# Side-chain replacements in a minibinder for methenyltetrahydrofolate cyclohydrolase

A threonine near the start of a helix, just past a proline and a cysteine, marks this site on methenyltetrahydrofolate cyclohydrolase from Eubacteriales. The design facing it is a 72-residue minibinder. All structures and outcomes here come from computation, with none measured in the laboratory.

Target sequence: MNQQGGFPPCTAQACMEILAYYNIDPSGKNAVVIGRSLVIGKPVAMMLLQKNATVTICHTKTKDMPSVTRRAEILIVAAGKSGVVGAEYVSPGQTVLDVGINFNDEGKMTGDVDFSAVEPIVGAITPVPGGVGTVTTSVLMAHVAEAARRALER

Starting binder: RLRARNLRVRVIREGGDYYLRVRFEVGGRPYEIRQPIDETTAIEIFSYSPDEFREFHSQIRRVINDAIRERQ

Co-folded model of the target and the binder:
């Protein structure tokens, strides 16, 4: 894991904080992460593994990805493409964290999940905007607080 | 009672990495924090409306002032 300032990436940490806030224990659960980036996909997969999840990482070379993602109890979507995860990727009862940030032709923020198609199917889903990004700000505040404490001690 | 003065907050990019740069003064002494942030976090902050950024700035001020009080 790339160490930038001694903290895990804010976005990956935000995903774990959301699970904790909603009392979703990853231990013993099937977790699927779509995306293998050094900044989001890999860090969140390792944090889920550390919490005793069974973790599968999907990417552009994954064959029959919907069959893999439909089995997840926890689905983290960091694919980097607007609306790429639709109804065929999900099943009832899943918890879906949409980490994607995209901008459409009108400049409006969108996630990687087709929210309107997926929301009626799954057990829980974070929107974009207003989901993971909100918690990322709170995590950033904790990091700034620690940095300030260190700066003031010098 | 000391508090942060002249608080300035900006997202910067250096060498392909993003940082939240926070500058302030305490008792006339200047401080600078360069907190590493990921690209997703940087994009989120860039997308803030003026009101959202004002609240974000206010939260940073509170965090810094809490740190100052902890030293007293």
């Amino acid at each position: 894991m790339n160490q930038q300032g001694g903290f895990p990436p804010c976005t990956a940490q935000a995903c774990m904080e959301i699970l904790a806030y909603y009392n979703i224990d990853p231990s013993g659960k099937n977790a699927v992460v779509i995306g293998r980036s050094l900044v989001i996909g890999k860090p969140v997969a390792m944090m889920l593994l550390q919490k005793n999840a069974t973790v599968t990482i999907c990417h552009t070379k994954t064959k029959d990805m919907p069959s893999v993602t439909r089995r997840a109890e926890i689905l983290i979507v960091a694919a980097g493409k607007s609306g790429v995860v639709g109804a065929e990727y999900v099943s009832p009862g899943q918890t879906v964290l949409d980490v994607g940030i995209n901008f459409n032709d009108e400049g409006k923020m969108t996630g990687d999940v087709d929210f309107s198609a997926v929301e009626p199917i799954v057990g829980a889903i974070t929107p974009v905007p207003g989901g993971v990004g909100t918690v990322t700000t709170s995590v950033l505040m904790a990091h700034v607080a620690e940095a300030a404490r260190r700066a003031l001690e010098r | 009672r000391l508090r942060a003065r002249n608080l300035r907050v900006r997202v910067i990019r250096e060498g392909g990495d993003y940082y939240l740069r926070v500058r302030f003064e305490v008792g006339g002494r200047p401080y600078e924090i360069r907190q590493p942030i990921d690209e997703t976090t940087a994009i989120e902050i860039f997308s803030y409306s003026p009101d959202e950024f004002r609240e974000f700035h206010s939260q940073i001020r509170r965090v810094i002032n809490d740190a100052i009080r902890e030293r007293q």

Every replacement is in the binder, and each mutant is compared with its parent, the best design so far.

## Mutant 1

Problem: What follows from L to W at position 20, in strand 2, with I to D at position 33, in strand 3?

Solution: The mutant scores far below the parent and is dropped. Binder L20 originally rests on target L140, and binder I33 on target A147 and A148. No reliable arrangement is predicted for the mutant. Extra bulk, a charge against nonpolar surface, or both may be responsible.

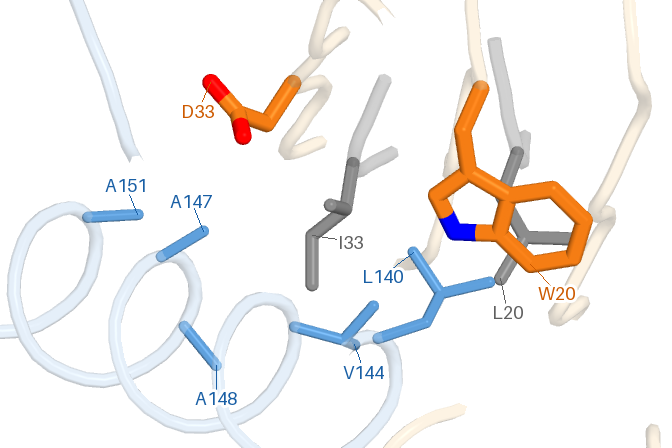
L to W at position 20 and I to D at position 33, with old side chains gray, new ones orange, and target residues including L140, A147 and A148 blue. Only one of the repeated predictions is pictured each time, with dashes for its possible hydrogen bonds; the text counts only contacts that most of the models share.

## Mutant 2

Problem: How does T to I at position 40, in helix 1, fare?

Solution: It scores above the parent and takes its place. Threonine touches only target I101, while isoleucine also reaches target T11 and I40, probably filling this largely nonpolar patch better. Binder D38 now meets target I40, and binder T41 hydrogen-bonds to target T11.

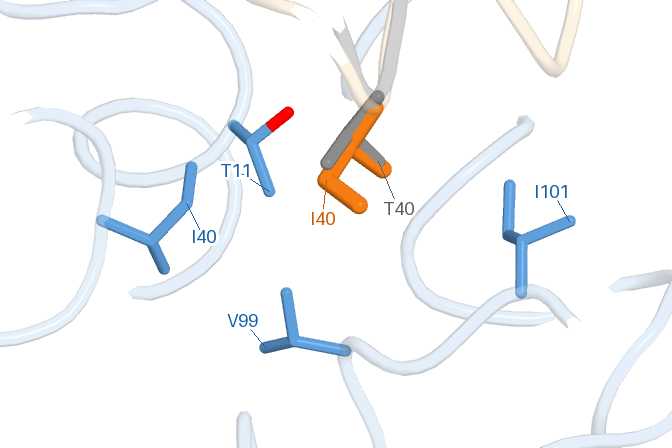
T to I at position 40, beside target T11, I40, V99 and I101.

## Mutant 3

Problem: Helix 2 receives Q to R at position 59 and A to V at position 67. What happens?

Solution: The pair scores about level with the parent, which stays. Position 59 still touches target M141. Valine extends position 67's reach from target A148 to A145 and R149, but binder I68 loses target L152, perhaps cancelling any gain.

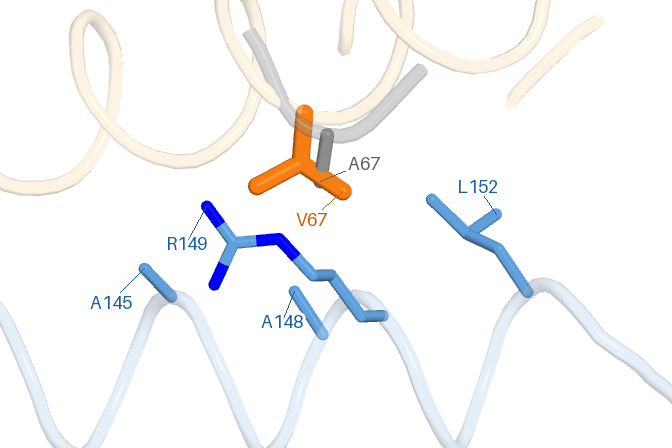
A to V at position 67, beside target A145, A148, R149 and L152.

## Mutant 4

Problem: What about I to R at position 60 with I to V at position 68, both in helix 2?

Solution: This scores far below the parent and is discarded. The isoleucines contact target M141 and L152 respectively, whereas the mutant yields no trustworthy complex. Burying arginine's charge is a plausible cause, though neither replacement is tested alone.

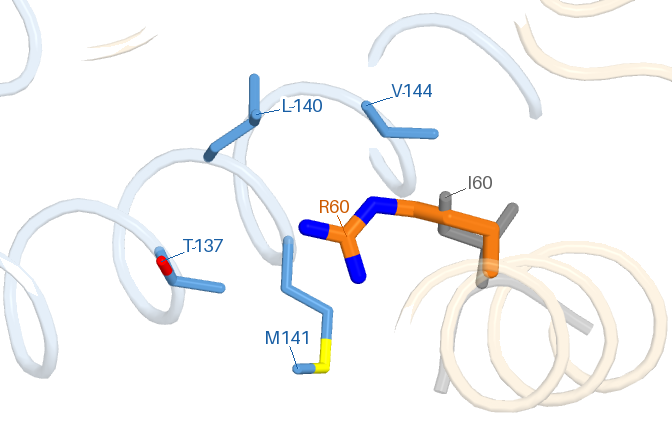
I to R at position 60, near target L140, M141 and V144.

## Mutant 5

Problem: How do E to Q at position 44, in helix 1, and E to D at position 70, in helix 2, fare together?

Solution: They score above the parent, and both carry forward. Binder Q44 keeps glutamate's contact with target G133 and adds hydrogen bonds to that residue's backbone and target T137. Position 70 loses its salt bridge to target R149. An amide can donate hydrogen bonds where a carboxylate cannot, but the gain belongs to the pair.

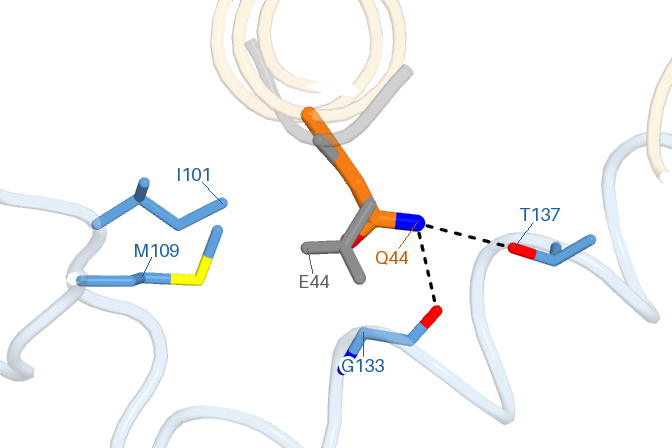
E to Q at position 44, near target G133 and T137.

## Mutant 6

Problem: What does R to L at position 71, late in helix 2, do?

Solution: It scores roughly even with the parent and is not kept. Leucine retains target L152 and adds E153, while binder A67 touches target R149 and binder D70 forms a salt bridge with it. These extra contacts bring no evident benefit.

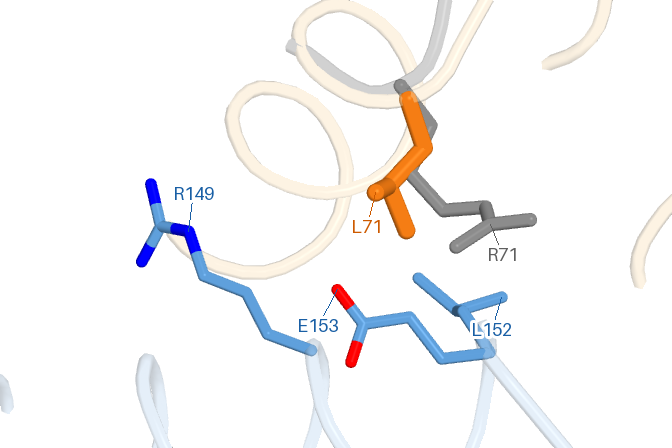
R to L at position 71, beside target R149, L152 and E153.

## Mutant 7

Problem: How does I to L at position 40, in helix 1, compare?

Solution: Leucine scores above the parent and is adopted. It keeps target I40 and I101 but gives up target T11, so the contacts alone do not explain the gain. Branching farther from the backbone may suit the helix or the patch better.

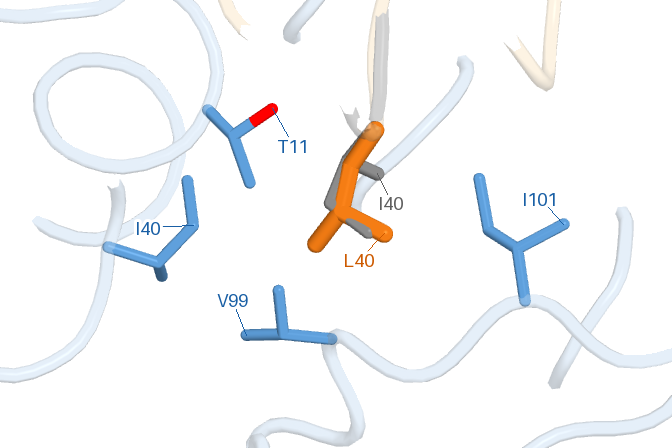
I to L at position 40, beside target T11, I40 and I101.

## Mutant 8

Problem: What comes of I to W at position 43, in helix 1?

Solution: The mutant scores below the parent and is set aside. Isoleucine grazes target I101 and F103, while tryptophan finds no stable contact. Its large ring may fit poorly at this edge.

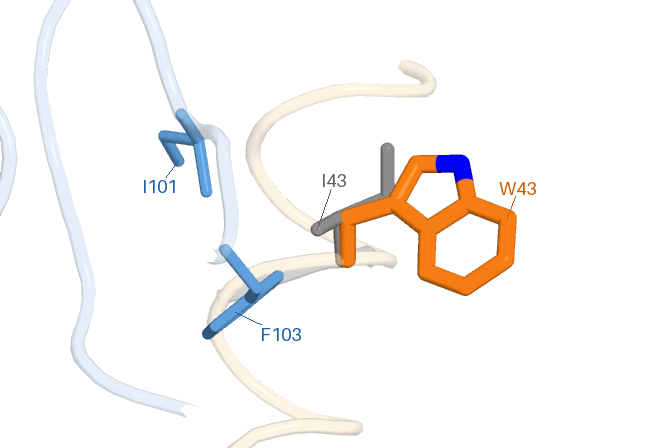
I to W at position 43, near target I101 and F103.

## Mutant 9

Problem: Where does R to S at position 71, in helix 2, land?

Solution: It scores on a par with the parent, which stands. Arginine lies against target L152 and serine hardly reaches it, suggesting that this contact contributes little.

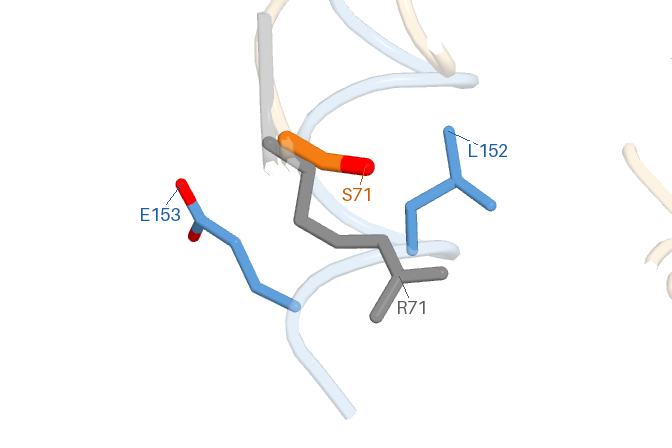
R to S at position 71, near target L152 and E153.

## Mutant 10

Problem: Helix 1 takes L to I at position 40 and Q to M at position 44. What results?

Solution: Together they score below the parent, and neither is kept. Binder I40 regains target T11. Methionine touches target G133 and T136 but lacks glutamine's hydrogen bonds, and binder P36 loses target Q4. Undoing mutant 7 could itself explain the drop, so methionine's share is uncertain.

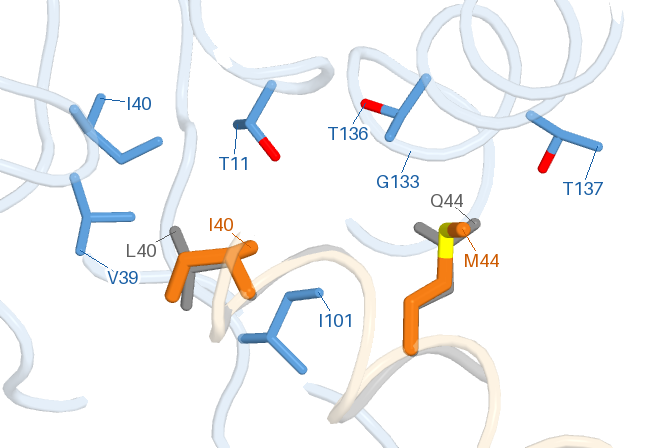
L to I at position 40 and Q to M at position 44, near target T11, I40, I101, G133 and T136.

## Mutant 11

Problem: What is the effect of I to L at position 45, in helix 1?

Solution: The mutant scores about the same as the parent, which remains. Either side chain only brushes target L140. New contacts from binder I43 to target F103 and binder I60 to target V144 make no apparent difference.

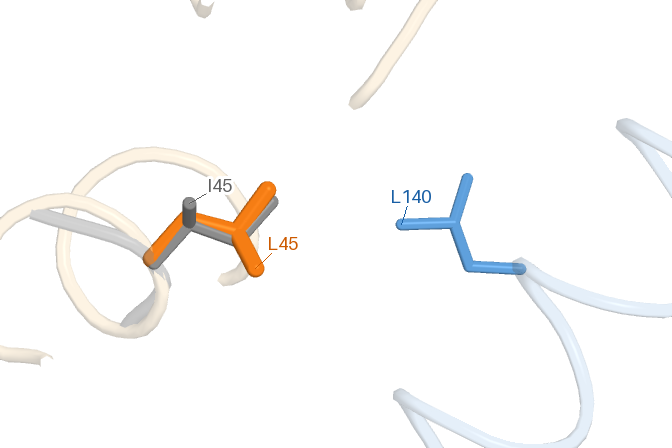
I to L at position 45, near target L140.

## Mutant 12

Problem: How does Y to K at position 31, in strand 3, fare?

Solution: It scores about level and is not adopted. Tyrosine's packing against target A151 and L152 gives way to a hydrogen bond with the backbone of target R154, possibly an even trade. A few contacts elsewhere also shift.

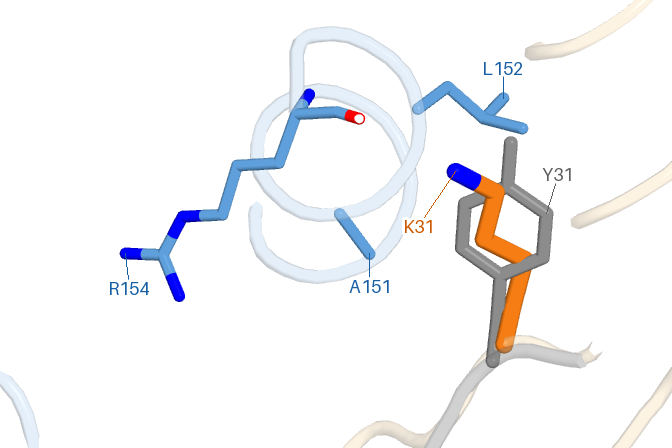
Y to K at position 31, beside target A151, L152 and R154.

## Mutant 13

Problem: What follows from D to N at position 38, in the loop before helix 1?

Solution: Asparagine scores far below the parent and is rejected. Aspartate hydrogen-bonds to the backbone of target C10 and T11 and to the T11 side chain, amid target P9, V39 and I40. Asparagine keeps only the side-chain bond and the V39 contact, and binder T41 and Y48 also lose hydrogen bonds. The exposed NH groups at the start of a helix probably favor a negatively charged acceptor.

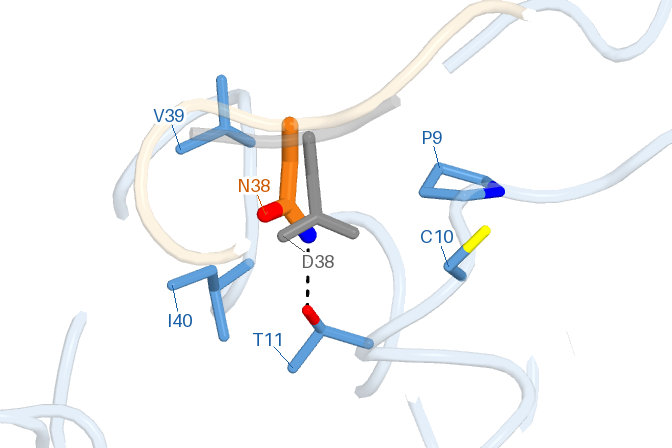
D to N at position 38, beside target P9, C10, T11 and V39.

## Mutant 14

Problem: Helix 1 receives E to V at position 39 and T to R at position 41. What happens?

Solution: The pair scores far below the parent, which stays. Position 39 still only skims target V39. Arginine gives up threonine's hydrogen bond to target T11 for others to target G133, T136 and T137, while binder P36 and D38 lose contacts. Its bulk may displace that loop, although valine could also contribute.

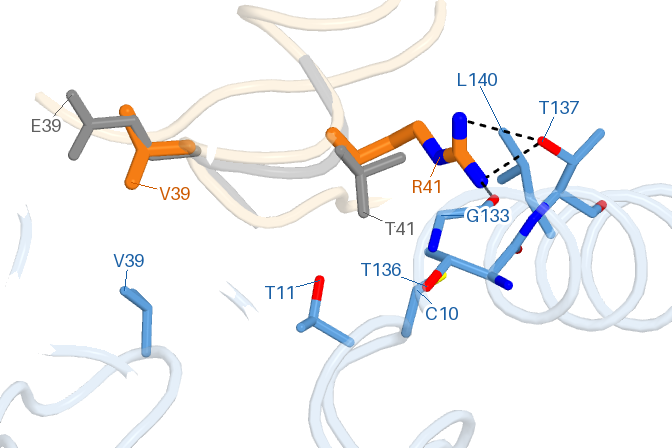
E to V at position 39 and T to R at position 41, near target T11, V39, G133, T136 and T137.

## Mutant 15

Problem: How does D to E at position 38, in the loop, compare?

Solution: Glutamate scores below the parent and is not retained. It preserves the charge and the hydrogen bonds to target C10 and T11, perhaps explaining why it costs less than asparagine. Its extra length may shift its neighbors: binder P36 loses target Q3 and Q4, and binder T41 its bond to target T11.

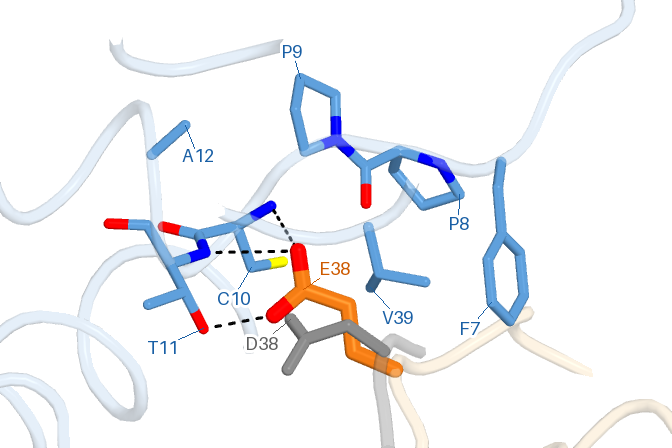
D to E at position 38, beside target P9, C10, T11 and V39.

## Mutant 16

Problem: What does E to D at position 39, in helix 1, do?

Solution: It scores much like the parent, which is kept. Both acids make only glancing contact with target V39, so length seems unimportant here.

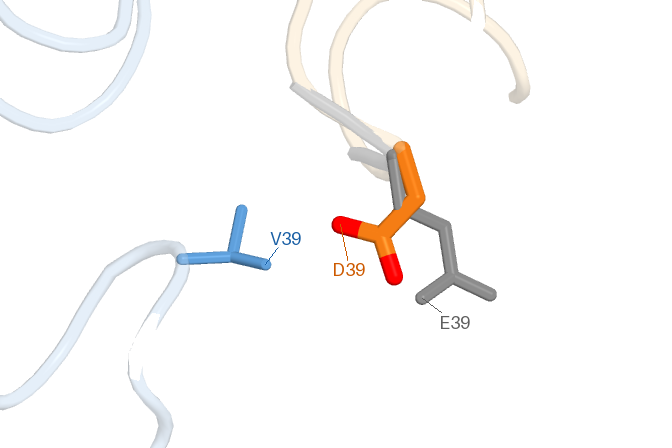
E to D at position 39, near target V39.

## Mutant 17

Problem: What comes of R to D at position 62, in helix 2?

Solution: The charge reversal scores about even, leaving the parent in place. Neither residue holds a contact with the target, which likely explains the tolerance.

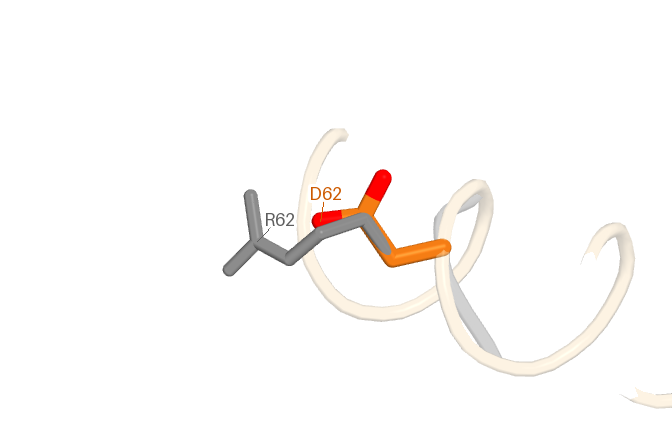
R to D at position 62, with no target residue near enough to draw.

## Mutant 18

Problem: How do L to W at position 40, in helix 1, and R to K at position 71, in helix 2, fare?

Solution: They score far below the parent and are dropped. Tryptophan adds target T11 and a hydrogen bond to the backbone of target V99, and lysine bonds to the backbone of target L152. However, binder D38 loses target I40, and binder P36 loses target Q3. Since position 71 tolerates other replacements, crowding by tryptophan is plausible but unproven.

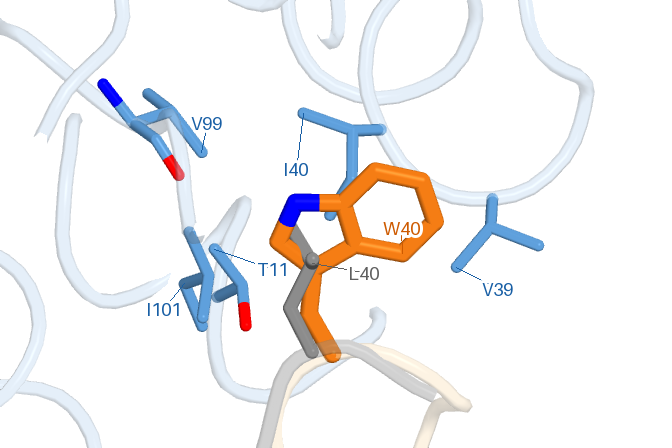
L to W at position 40, beside target T11, I40, V99 and I101.

## Mutant 19

Problem: Where does R to K at position 29, in strand 3, land?

Solution: It scores about level with the parent and is not carried forward. Arginine's hydrogen bond to the backbone of target R154 fades to a faint touch, while binder I43 gains target F103 and binder P36 loses target Q3. The bond appears dispensable.

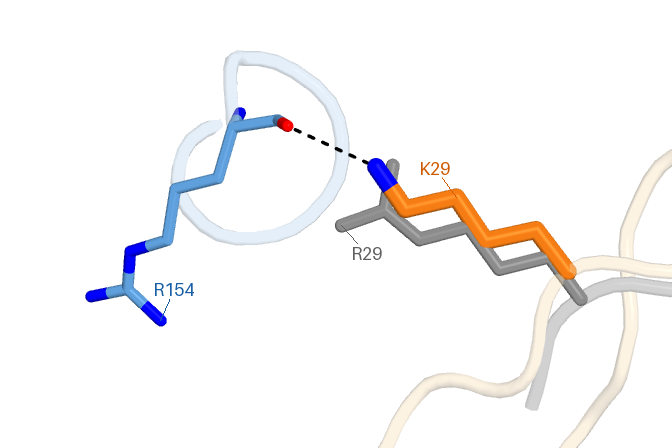
R to K at position 29, near target R154.

## The resulting design

The best design is mutant 7, which scores far above the start and has a confidently predicted interface. Overall it carries T to L at position 40, E to Q at position 44 and E to D at position 70.

Final binder: RLRARNLRVRVIREGGDYYLRVRFEVGGRPYEIRQPIDELTAIQIFSYSPDEFREFHSQIRRVINDAIRDRQ

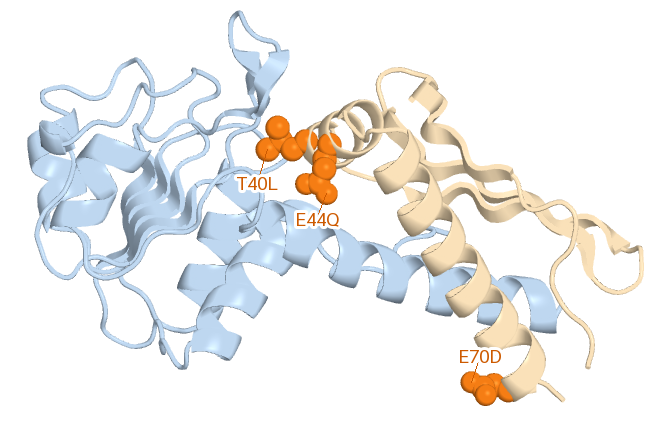
The final complex, with the target pale blue, the binder pale orange and side chains differing from the start as orange spheres.

## What this target wants

The predictions favor aspartate at binder position 38, where both its charge and its short reach seem to suit the backbone of target C10 and T11. Nearby they favor leucine at position 40, against target I40 and I101. Compact polar groups complete this region: binder T41 bonds to target T11, and binder Q44 to target G133 and T137, though neither is tested alone.

Along the target helix from L140 to A148, the favored design keeps the aliphatic binder residues L20, I33 and I60, with support only from paired replacements. Binder positions 29, 31, 45, 62 and 71 tolerate the replacements tried.

The predictions argue against neutralizing or lengthening binder D38, and against tryptophan at position 43. Less certainly, they disfavor very large side chains at positions 20, 40 and 41 and charges at 33 and 60. Added contacts do not by themselves improve predicted binding, especially when those around binder D38 are lost.